User: The target is a bacterial PIN domain-containing protein: MGRRYLLDTHVLIWALTEPERLSPRVRALLEDPDTPLLVSSASAWEMATKHRLGKLSGAEAVLEGLEGHLSRLGAEELPIRLAHALLAGRLPGEQRDPFDRILAAQSLVEGLVLLTTDRAFPSFGVETLW

The starting nanobody, numbered sequentially along its chain, is: EVQLLESGGGLVQPGGSLRLSCAASGFTRNLGAMSWVRQAPGKGPEWVSGIKDLIEEIYYADSVKGRFTISRDNSKNTLYLQMNSLRAEDTAVYYCARLWRIDDGFLIDYRGQGTLVTVSS

Structure prediction before any mutation:
Amino acid sequence: MGRRYLLDTHVLIWALTEPERLSPRVRALLEDPDTPLLVSSASAWEMATKHRLGKLSGAEAVLEGLEGHLSRLGAEELPIRLAHALLAGRLPGEQRDPFDRILAAQSLVEGLVLLTTDRAFPSFGVETLW
Amino acid sequence: EVQLLESGGGLVQPGGSLRLSCAASGFTRNLGAMSWVRQAPGKGPEWVSGIKDLIEEIYYADSVKGRFTISRDNSKNTLYLQMNSLRAEDTAVYYCARLWRIDDGFLIDYRGQGTLVTVSS
Repeated sequence: MGRRYLLDTHVLIWALTEPERLSPRVRALLEDPDTPLLVSSASAWEMATKHRLGKLSGAEAVLEGLEGHLSRLGAEELPIRLAHALLAGRLPGEQRDPFDRILAAQSLVEGLVLLTTDRAFPSFGVETLW
Repeated sequence: EVQLLESGGGLVQPGGSLRLSCAASGFTRNLGAMSWVRQAPGKGPEWVSGIKDLIEEIYYADSVKGRFTISRDNSKNTLYLQMNSLRAEDTAVYYCARLWRIDDGFLIDYRGQGTLVTVSS
């Protein structure tokens, strides 16, 4: 009954394209085939949105064939469910990125450890690791 | 334990071809780039080509682009380098390696013993 890990969007991008930027701890977790890894459909939405808006350069390799990339990484997709969406809308605080709010909500509802460098997530009560 | 074993080196005339192989074992999930690095006599190591397995993207140094082709056989966990139109300056010991990019180059955390390629008339 080990912990399950949710990748934030930047950690996913780094794992796929620039793993050198991962902390040693996160890299070791991702390279261990027994580590349960999850990637939210919110991250796919975030990447596609930011790419369309010109705010995420060089993302074509990540977006093209993303399902295959996740399979080779050993990550399972975590769909957004009603409980996730409702909690994301209810979390306290203003002007938070809606993608981050979904990741926070999924982490709380599903009892996941979020792999992230973003210090805003602990303020939602999310357990994080870097 | 990670092990990398290169083969396929030899003596070849300019304009000729060789195919290098690298048998890899001991990786379970590989985030790093699998690469060919070469070292000519009296020179430092030079990155030649690499593949990022997770996104299946292939990269070449400008000096070999169009002449060399990297490929992988997933069923045999084997990395290949097809070298065509060989030139005297391609003479080097070729290493199969896992490497990480850094600001001023790369770090190699695993490599094989190398295989010698000599291009000579």

All structures and binding effects here are computed predictions, not measurements.

How does Arg29→Ser/Trp100→Gln change binding? In the binder, CDR1's Arg29 hydrogen-bonds to the target backbone at Leu30, Asp32 and Leu73, and CDR3's Trp100 lies against target Pro19, Glu20 and Arg27.

Expert: It sharply erodes predicted binding, and no reliable pose emerges. Serine probably cannot reach that backbone, and glutamine lacks tryptophan's broad ring.

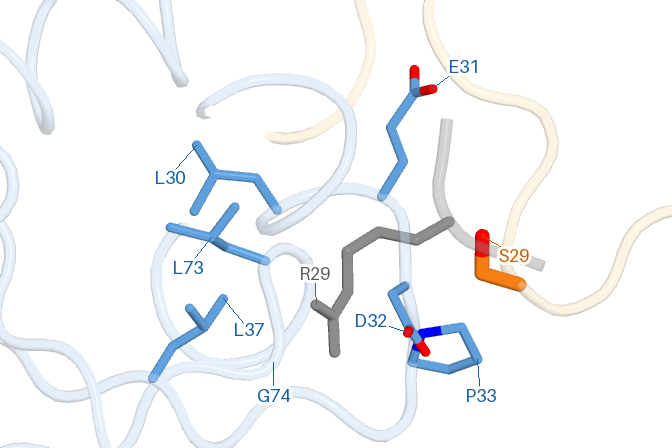
Arg29→Ser overlaid on the parent pose near target Leu30, Asp32 and Leu73, with the old side chain gray, the new orange and the target blue. Each close-up shows one of several predicted models, with close polar atoms joined by dashes; the text counts only contacts that most of the models share.

User: Is Ala33→Ile/Lys52→Arg favourable? Binder Ala33 has no steady contact, and CDR2's Lys52 hydrogen-bonds to target Thr17's backbone.

Expert: Yes, it is predicted to be highly favourable, and this variant becomes the parent sequence. Arg52 keeps that bond and also rests against target Thr17 and Pro19, while binder Arg29 gains target Pro33, Thr35 and Leu37. Arginine's flat tip may fit better, though Ile33, still without steady contact, could help indirectly.

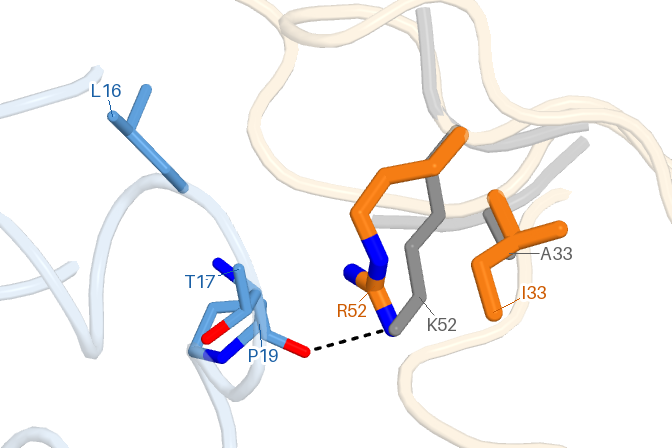
Ala33→Ile/Lys52→Arg with target Leu16, Thr17 and Pro19.

User: Would Arg29→Trp/Glu56→Tyr tighten or loosen the grip? Arg29 now bonds to the target backbone at Asp32, Thr35, Leu73 and Gly74, and CDR2's Glu56 forms a salt bridge with target Arg72.

Expert: Loosen it greatly, the predictions say, leaving no dependable pose. Tryptophan probably cannot reproduce arginine's spread of hydrogen bonds, and tyrosine has no charge for the bridge.

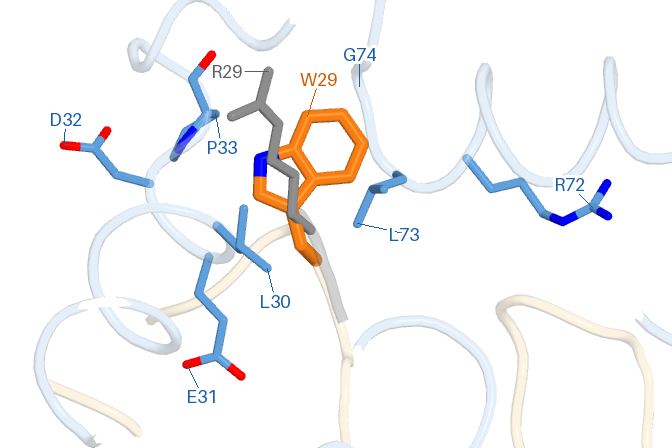
Arg29→Trp with target Asp32, Leu73 and Gly74.

User: What does Arg29→Leu/Trp100→Gly do to the interaction? Arg29 holds the target backbone, and Trp100 covers target Pro19 and Arg27.

Expert: It loosens the modelled interaction severely, and the binder's placement is uncertain. Leucine's side chain cannot hydrogen-bond and glycine offers almost no surface, so both footholds probably go.

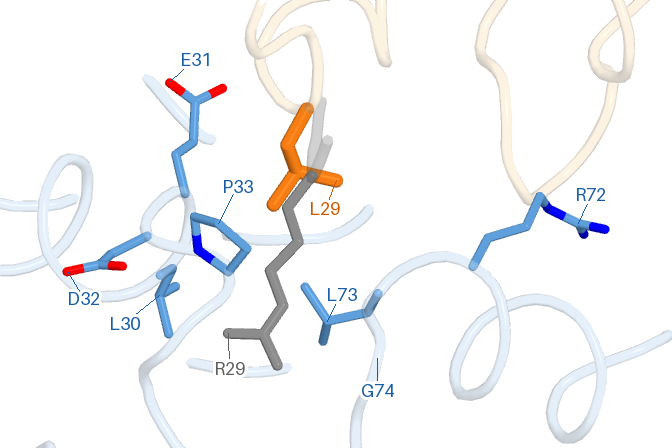
Arg29→Leu overlaid on the parent pose near target Asp32, Leu73 and Gly74.

User: Explain how Arg29→Gln/Leu31→Tyr changes binding. Near Arg29's backbone bonds, binder Leu31 touches target Ala15, Pro19, Leu30 and Glu31.

Expert: Computed binding falls steeply, with no trustworthy pose. Glutamine is shorter than arginine and neutral, and tyrosine may crowd leucine's largely nonpolar niche.

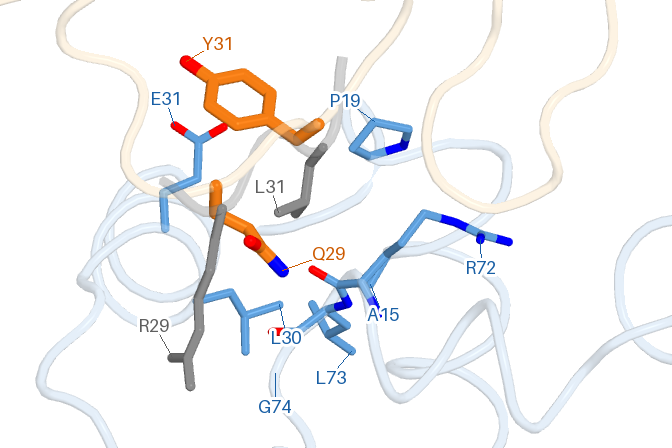
Arg29→Gln/Leu31→Tyr overlaid on the parent pose near target Ala15, Pro19, Leu30 and Glu31.

User: Is Arg98→Ala/Arg101→Asn, in CDR3, favourable? Arg98 forms a salt bridge with target Glu31, and Arg101 grazes target Glu20.

Expert: No, it is predicted to be unfavourable. Neither replacement keeps a steady contact, and binder Asp109 now sits near target Glu31. An attraction seems to give way to repulsion between acids.

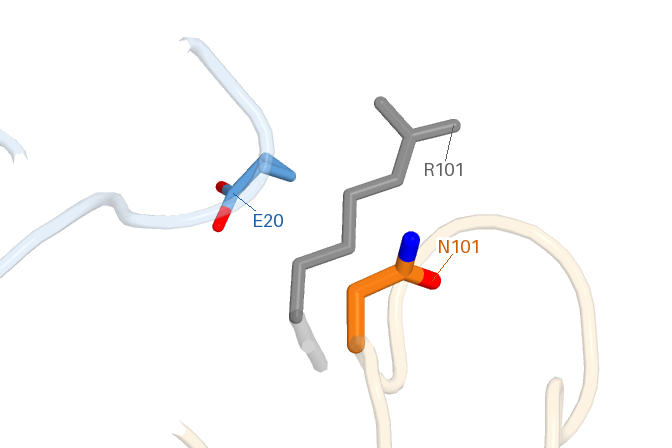
Arg101→Asn with target Glu20.

User: Would Arg29→Phe/Asn30→Tyr tighten or loosen the grip? Arg29 bonds to the target backbone, while its neighbour Asn30 just brushes target Glu31.

Expert: The expected grip is far looser. Phe29 meets target Glu31, Arg72 and Leu73 without hydrogen bonds, and Tyr30 only skims target Arg27 and Glu31. Binder Glu56 also loses its salt bridge. Ring contacts apparently cannot replace the polar ones.

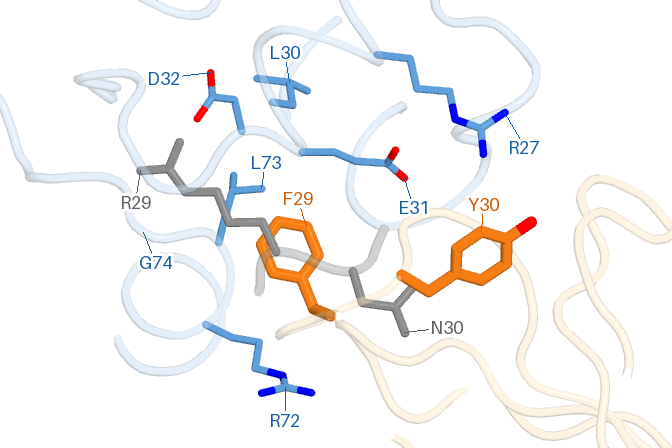
Arg29→Phe/Asn30→Tyr with target Arg27, Glu31, Arg72 and Leu73.

User: Say what Arg29→Phe/Arg101→His does to the interaction. Arg29 has its backbone bonds, and Arg101 lightly touches target Glu20.

Expert: It greatly loosens the predicted interaction. Phe29 leans on target Leu30, Glu31 and Leu73, and His101 stays as marginal as the arginine, so the missing backbone bonds are the likelier cause.

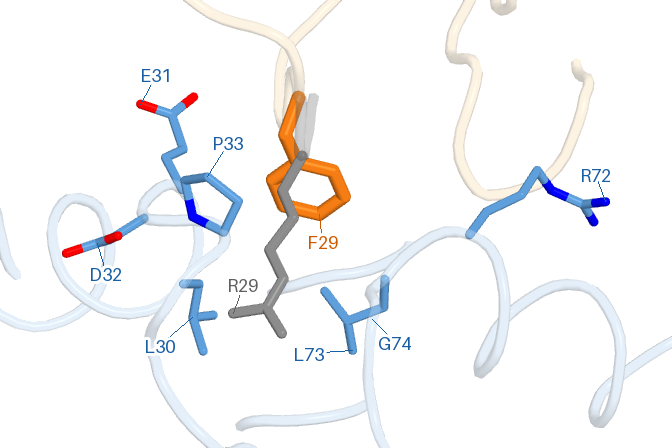
Arg29→Phe with target Leu30, Glu31 and Leu73.

User: How does Arg29→Leu/Trp100→Arg change binding? Arg29 ties into the target backbone, and Trp100 rests on target Pro19 and Arg27.

Expert: It heavily erodes modelled binding, and no pose is convincing. Beyond losing Arg29's bonds, the binder may suffer from a positive charge facing target Arg27.

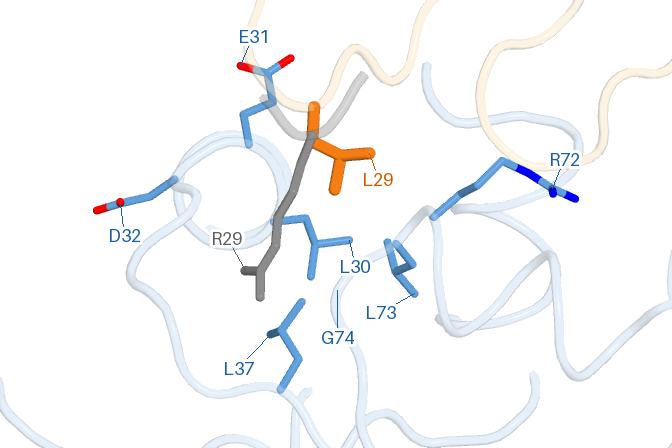
Arg29→Leu with target Asp32, Leu37 and Leu73.

User: Is Glu56→Leu/Arg101→Trp favourable? Glu56 lies along target Arg72 and pairs with its charge, while Arg101 hardly reaches target Glu20.

Expert: Yes, the prediction is favourable, making this the parent sequence. Leu56 still touches target Arg72, without the bridge. Trp101 settles against target Glu20 and bonds to it through its own backbone. That glutamate also gains a salt bridge with binder Arg52 and contact with binder Trp100, which plausibly outweighs the loss, though neither mutation is tested alone.

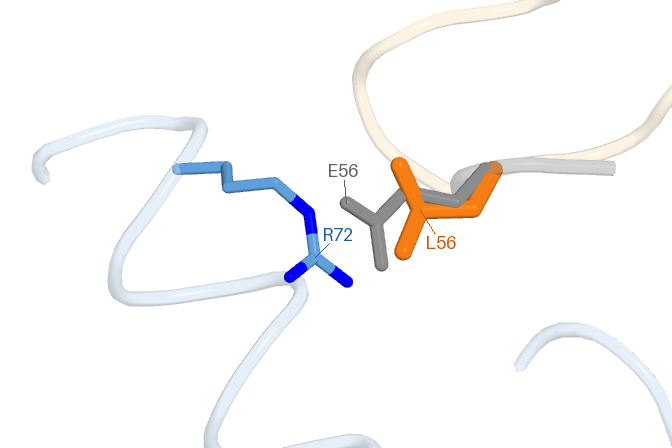
Glu56→Leu with target Arg72.

User: Would Arg52→Phe/Trp100→Arg tighten or loosen the grip? Both original residues contact target Pro19 and Glu20, and Trp100 also meets target Arg27.

Expert: It is predicted to loosen it drastically, with no clear pose. Phenylalanine cannot keep the salt bridge, and arginine is probably a poor substitute for tryptophan's ring.

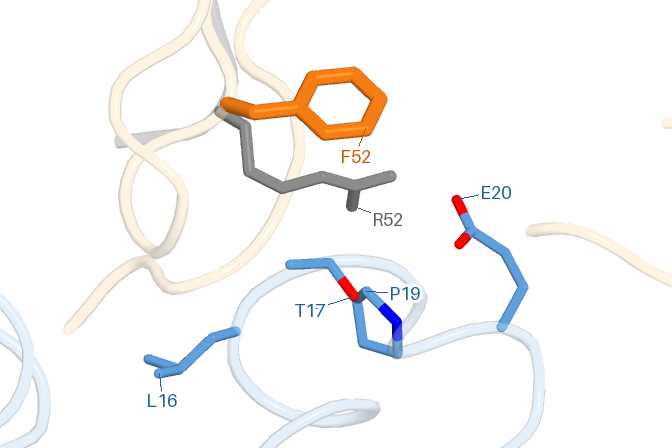
Arg52→Phe overlaid on the parent pose near target Pro19 and Glu20.

User: What does Arg52→Leu/Leu54→Asn do to the interaction? Arg52 pairs with target Glu20, and CDR2's Leu54 nestles among target Leu16, Arg72 and Leu73.

Expert: The computed interaction is far looser, and the pose is unresolved. Removing a charge pair while putting a polar amide against leucines is the likely cost.

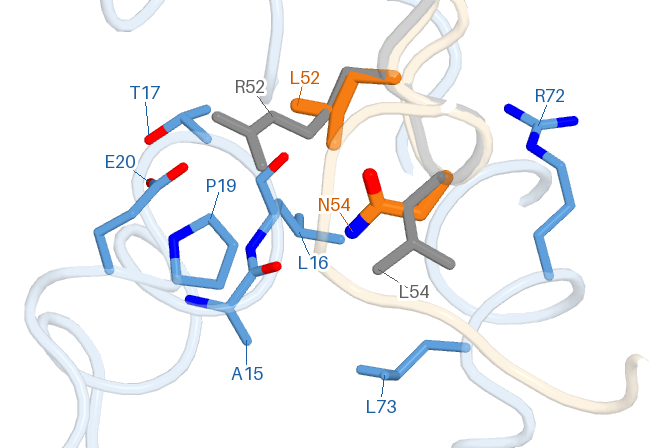
Arg52→Leu/Leu54→Asn overlaid on the parent pose near target Leu16, Glu20 and Leu73.

User: Explain how Asp53→Ser/Leu99→Val changes binding. CDR2's Asp53 grazes target Arg72, and CDR3's Leu99 has no lasting contact.

Expert: It boosts predicted binding and becomes the parent sequence. Ser53 only brushes target Arg72, as Val99 does target Glu20. Binder Ile55 trades target Leu16 for Ala61 and Val62, and binder Leu31 loses target Glu31. These contacts do not clearly explain the gain.

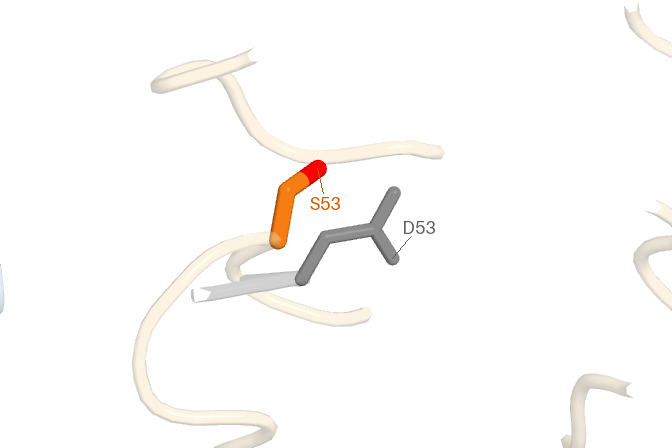
Asp53→Ser, with no target residue close enough to draw.

User: Is Trp100→Phe/Trp101→Leu favourable? Trp100 spans target Pro19, Glu20 and Arg27, and Trp101 presses against target Glu20.

Expert: No, it is modelled as unfavourable. Phe100 keeps the same partners, while Leu101 retains only its backbone bond to target Glu20. Binder Ile55 also shifts back to target Leu16. Smaller side chains probably cover this patch less well.

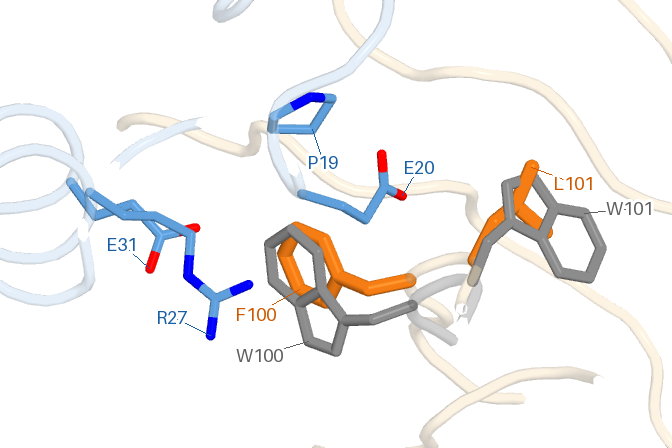
Trp100→Phe/Trp101→Leu with target Pro19, Glu20 and Arg27.

User: Would Thr28→Ser/Arg29→Leu tighten or loosen the grip? Both original residues touch target Pro33, and Arg29 makes its backbone bonds.

Expert: Loosen it considerably, by prediction. Ser28 keeps target Pro33 and adds a bond to target Glu31's backbone, but that apparently cannot compensate for Leu29 merely resting against target Leu30, Glu31 and Leu73.

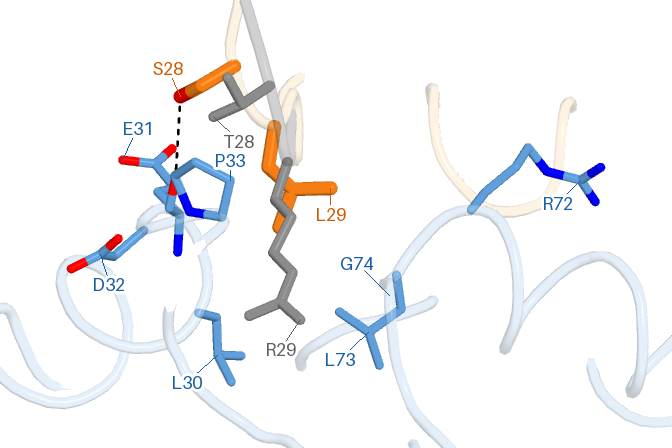
Thr28→Ser/Arg29→Leu with target Leu30, Glu31, Pro33 and Leu73.

User: Say what Arg29→Phe/Arg98→Asn does to the interaction. Arg29 holds the target backbone, and Arg98 pairs with target Glu31.

Expert: The expected interaction is much looser. Phe29 contacts target Leu30, Glu31, Arg72 and Leu73, and Asn98 has no stable partner. Losing both the hydrogen bonds and the salt bridge probably explains it.

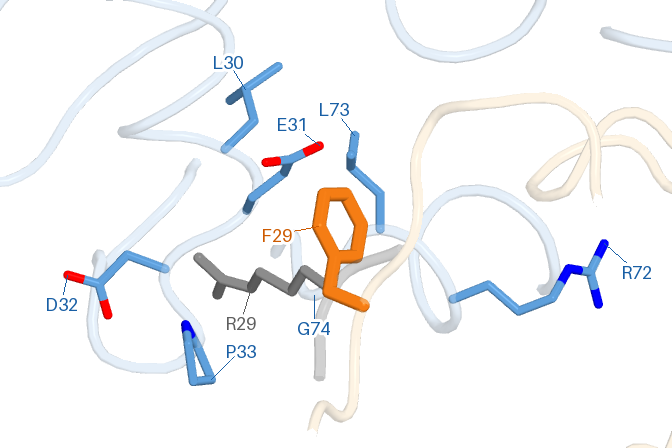
Arg29→Phe with target Leu30, Glu31, Arg72 and Leu73.

User: How does Arg52→Asn/Leu56→Gly change binding? Arg52 engages target Pro19 and Glu20, and Leu56 lies against target Arg72.

Expert: It strongly erodes computed binding. Asn52 bonds to target Leu16's backbone instead, and Gly56 makes no steady contact. Both seem too small to replace the lost packing, and the salt bridge is gone.

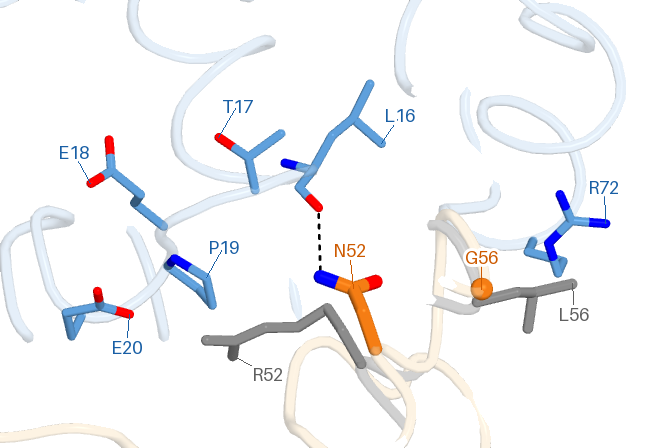
Arg52→Asn/Leu56→Gly with target Leu16, Pro19, Glu20 and Arg72.

User: Is Arg29→Gln/Arg52→Tyr favourable? Arg29 bonds to the target backbone, and Arg52 bridges to target Glu20.

Expert: No, the prediction is very unfavourable. Gln29 touches target Glu31 and Pro33 without the backbone bonds, and Tyr52 meets only target Thr17. Both sites appear to prefer a long, positive side chain.

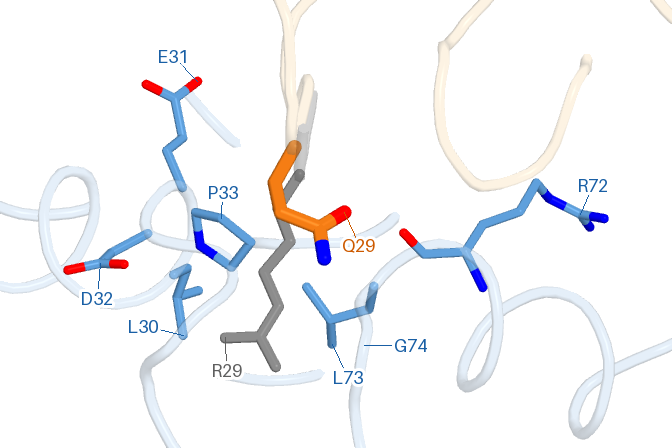
Arg29→Gln with target Glu31, Asp32 and Pro33.

User: Which variant ranks highest, and what does this target want from a binder?

Expert: The variant carrying Ala33→Ile/Lys52→Arg/Asp53→Ser/Glu56→Leu/Leu99→Val/Arg101→Trp is predicted to bind far better than the start: EVQLLESGGGLVQPGGSLRLSCAASGFTRNLGIMSWVRQAPGKGPEWVSGIRSLILEIYYADSVKGRFTISRDNSKNTLYLQMNSLRAEDTAVYYCARVWWIDDGFLIDYRGQGTLVTVSS

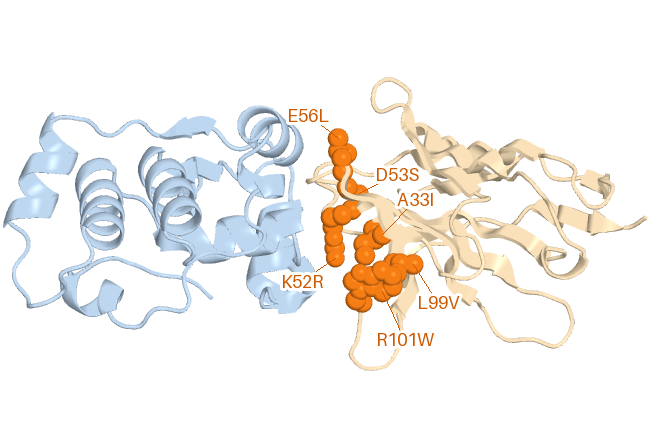
The whole final complex, with the target pale blue, the binder pale orange and side chains differing from the start as orange spheres.

The predictions favour three binder arginines: Arg29 to hydrogen-bond with the target backbone at Asp32, Thr35, Leu73 and Gly74, Arg52 to pair with target Glu20, and Arg98 to pair with target Glu31. They also favour broad rings at binder positions 100 and 101, together covering target Pro19, Glu20 and Arg27. Aliphatic side chains complete the modelled interface, with binder Leu31 against target Pro19 and Leu30, and binder Leu54, Ile55 and Leu56 along the helical surface bearing target His69, Arg72 and Leu73.

Because mutations come in pairs, each position's role is an inference. The most consistent warning is against replacing binder Arg29, since every variant lacking it is predicted to bind far worse. The predictions also argue against uncharged residues at binder positions 52 and 98, a polar one at 54, glycine at 56, and giving up the CDR3 tryptophans.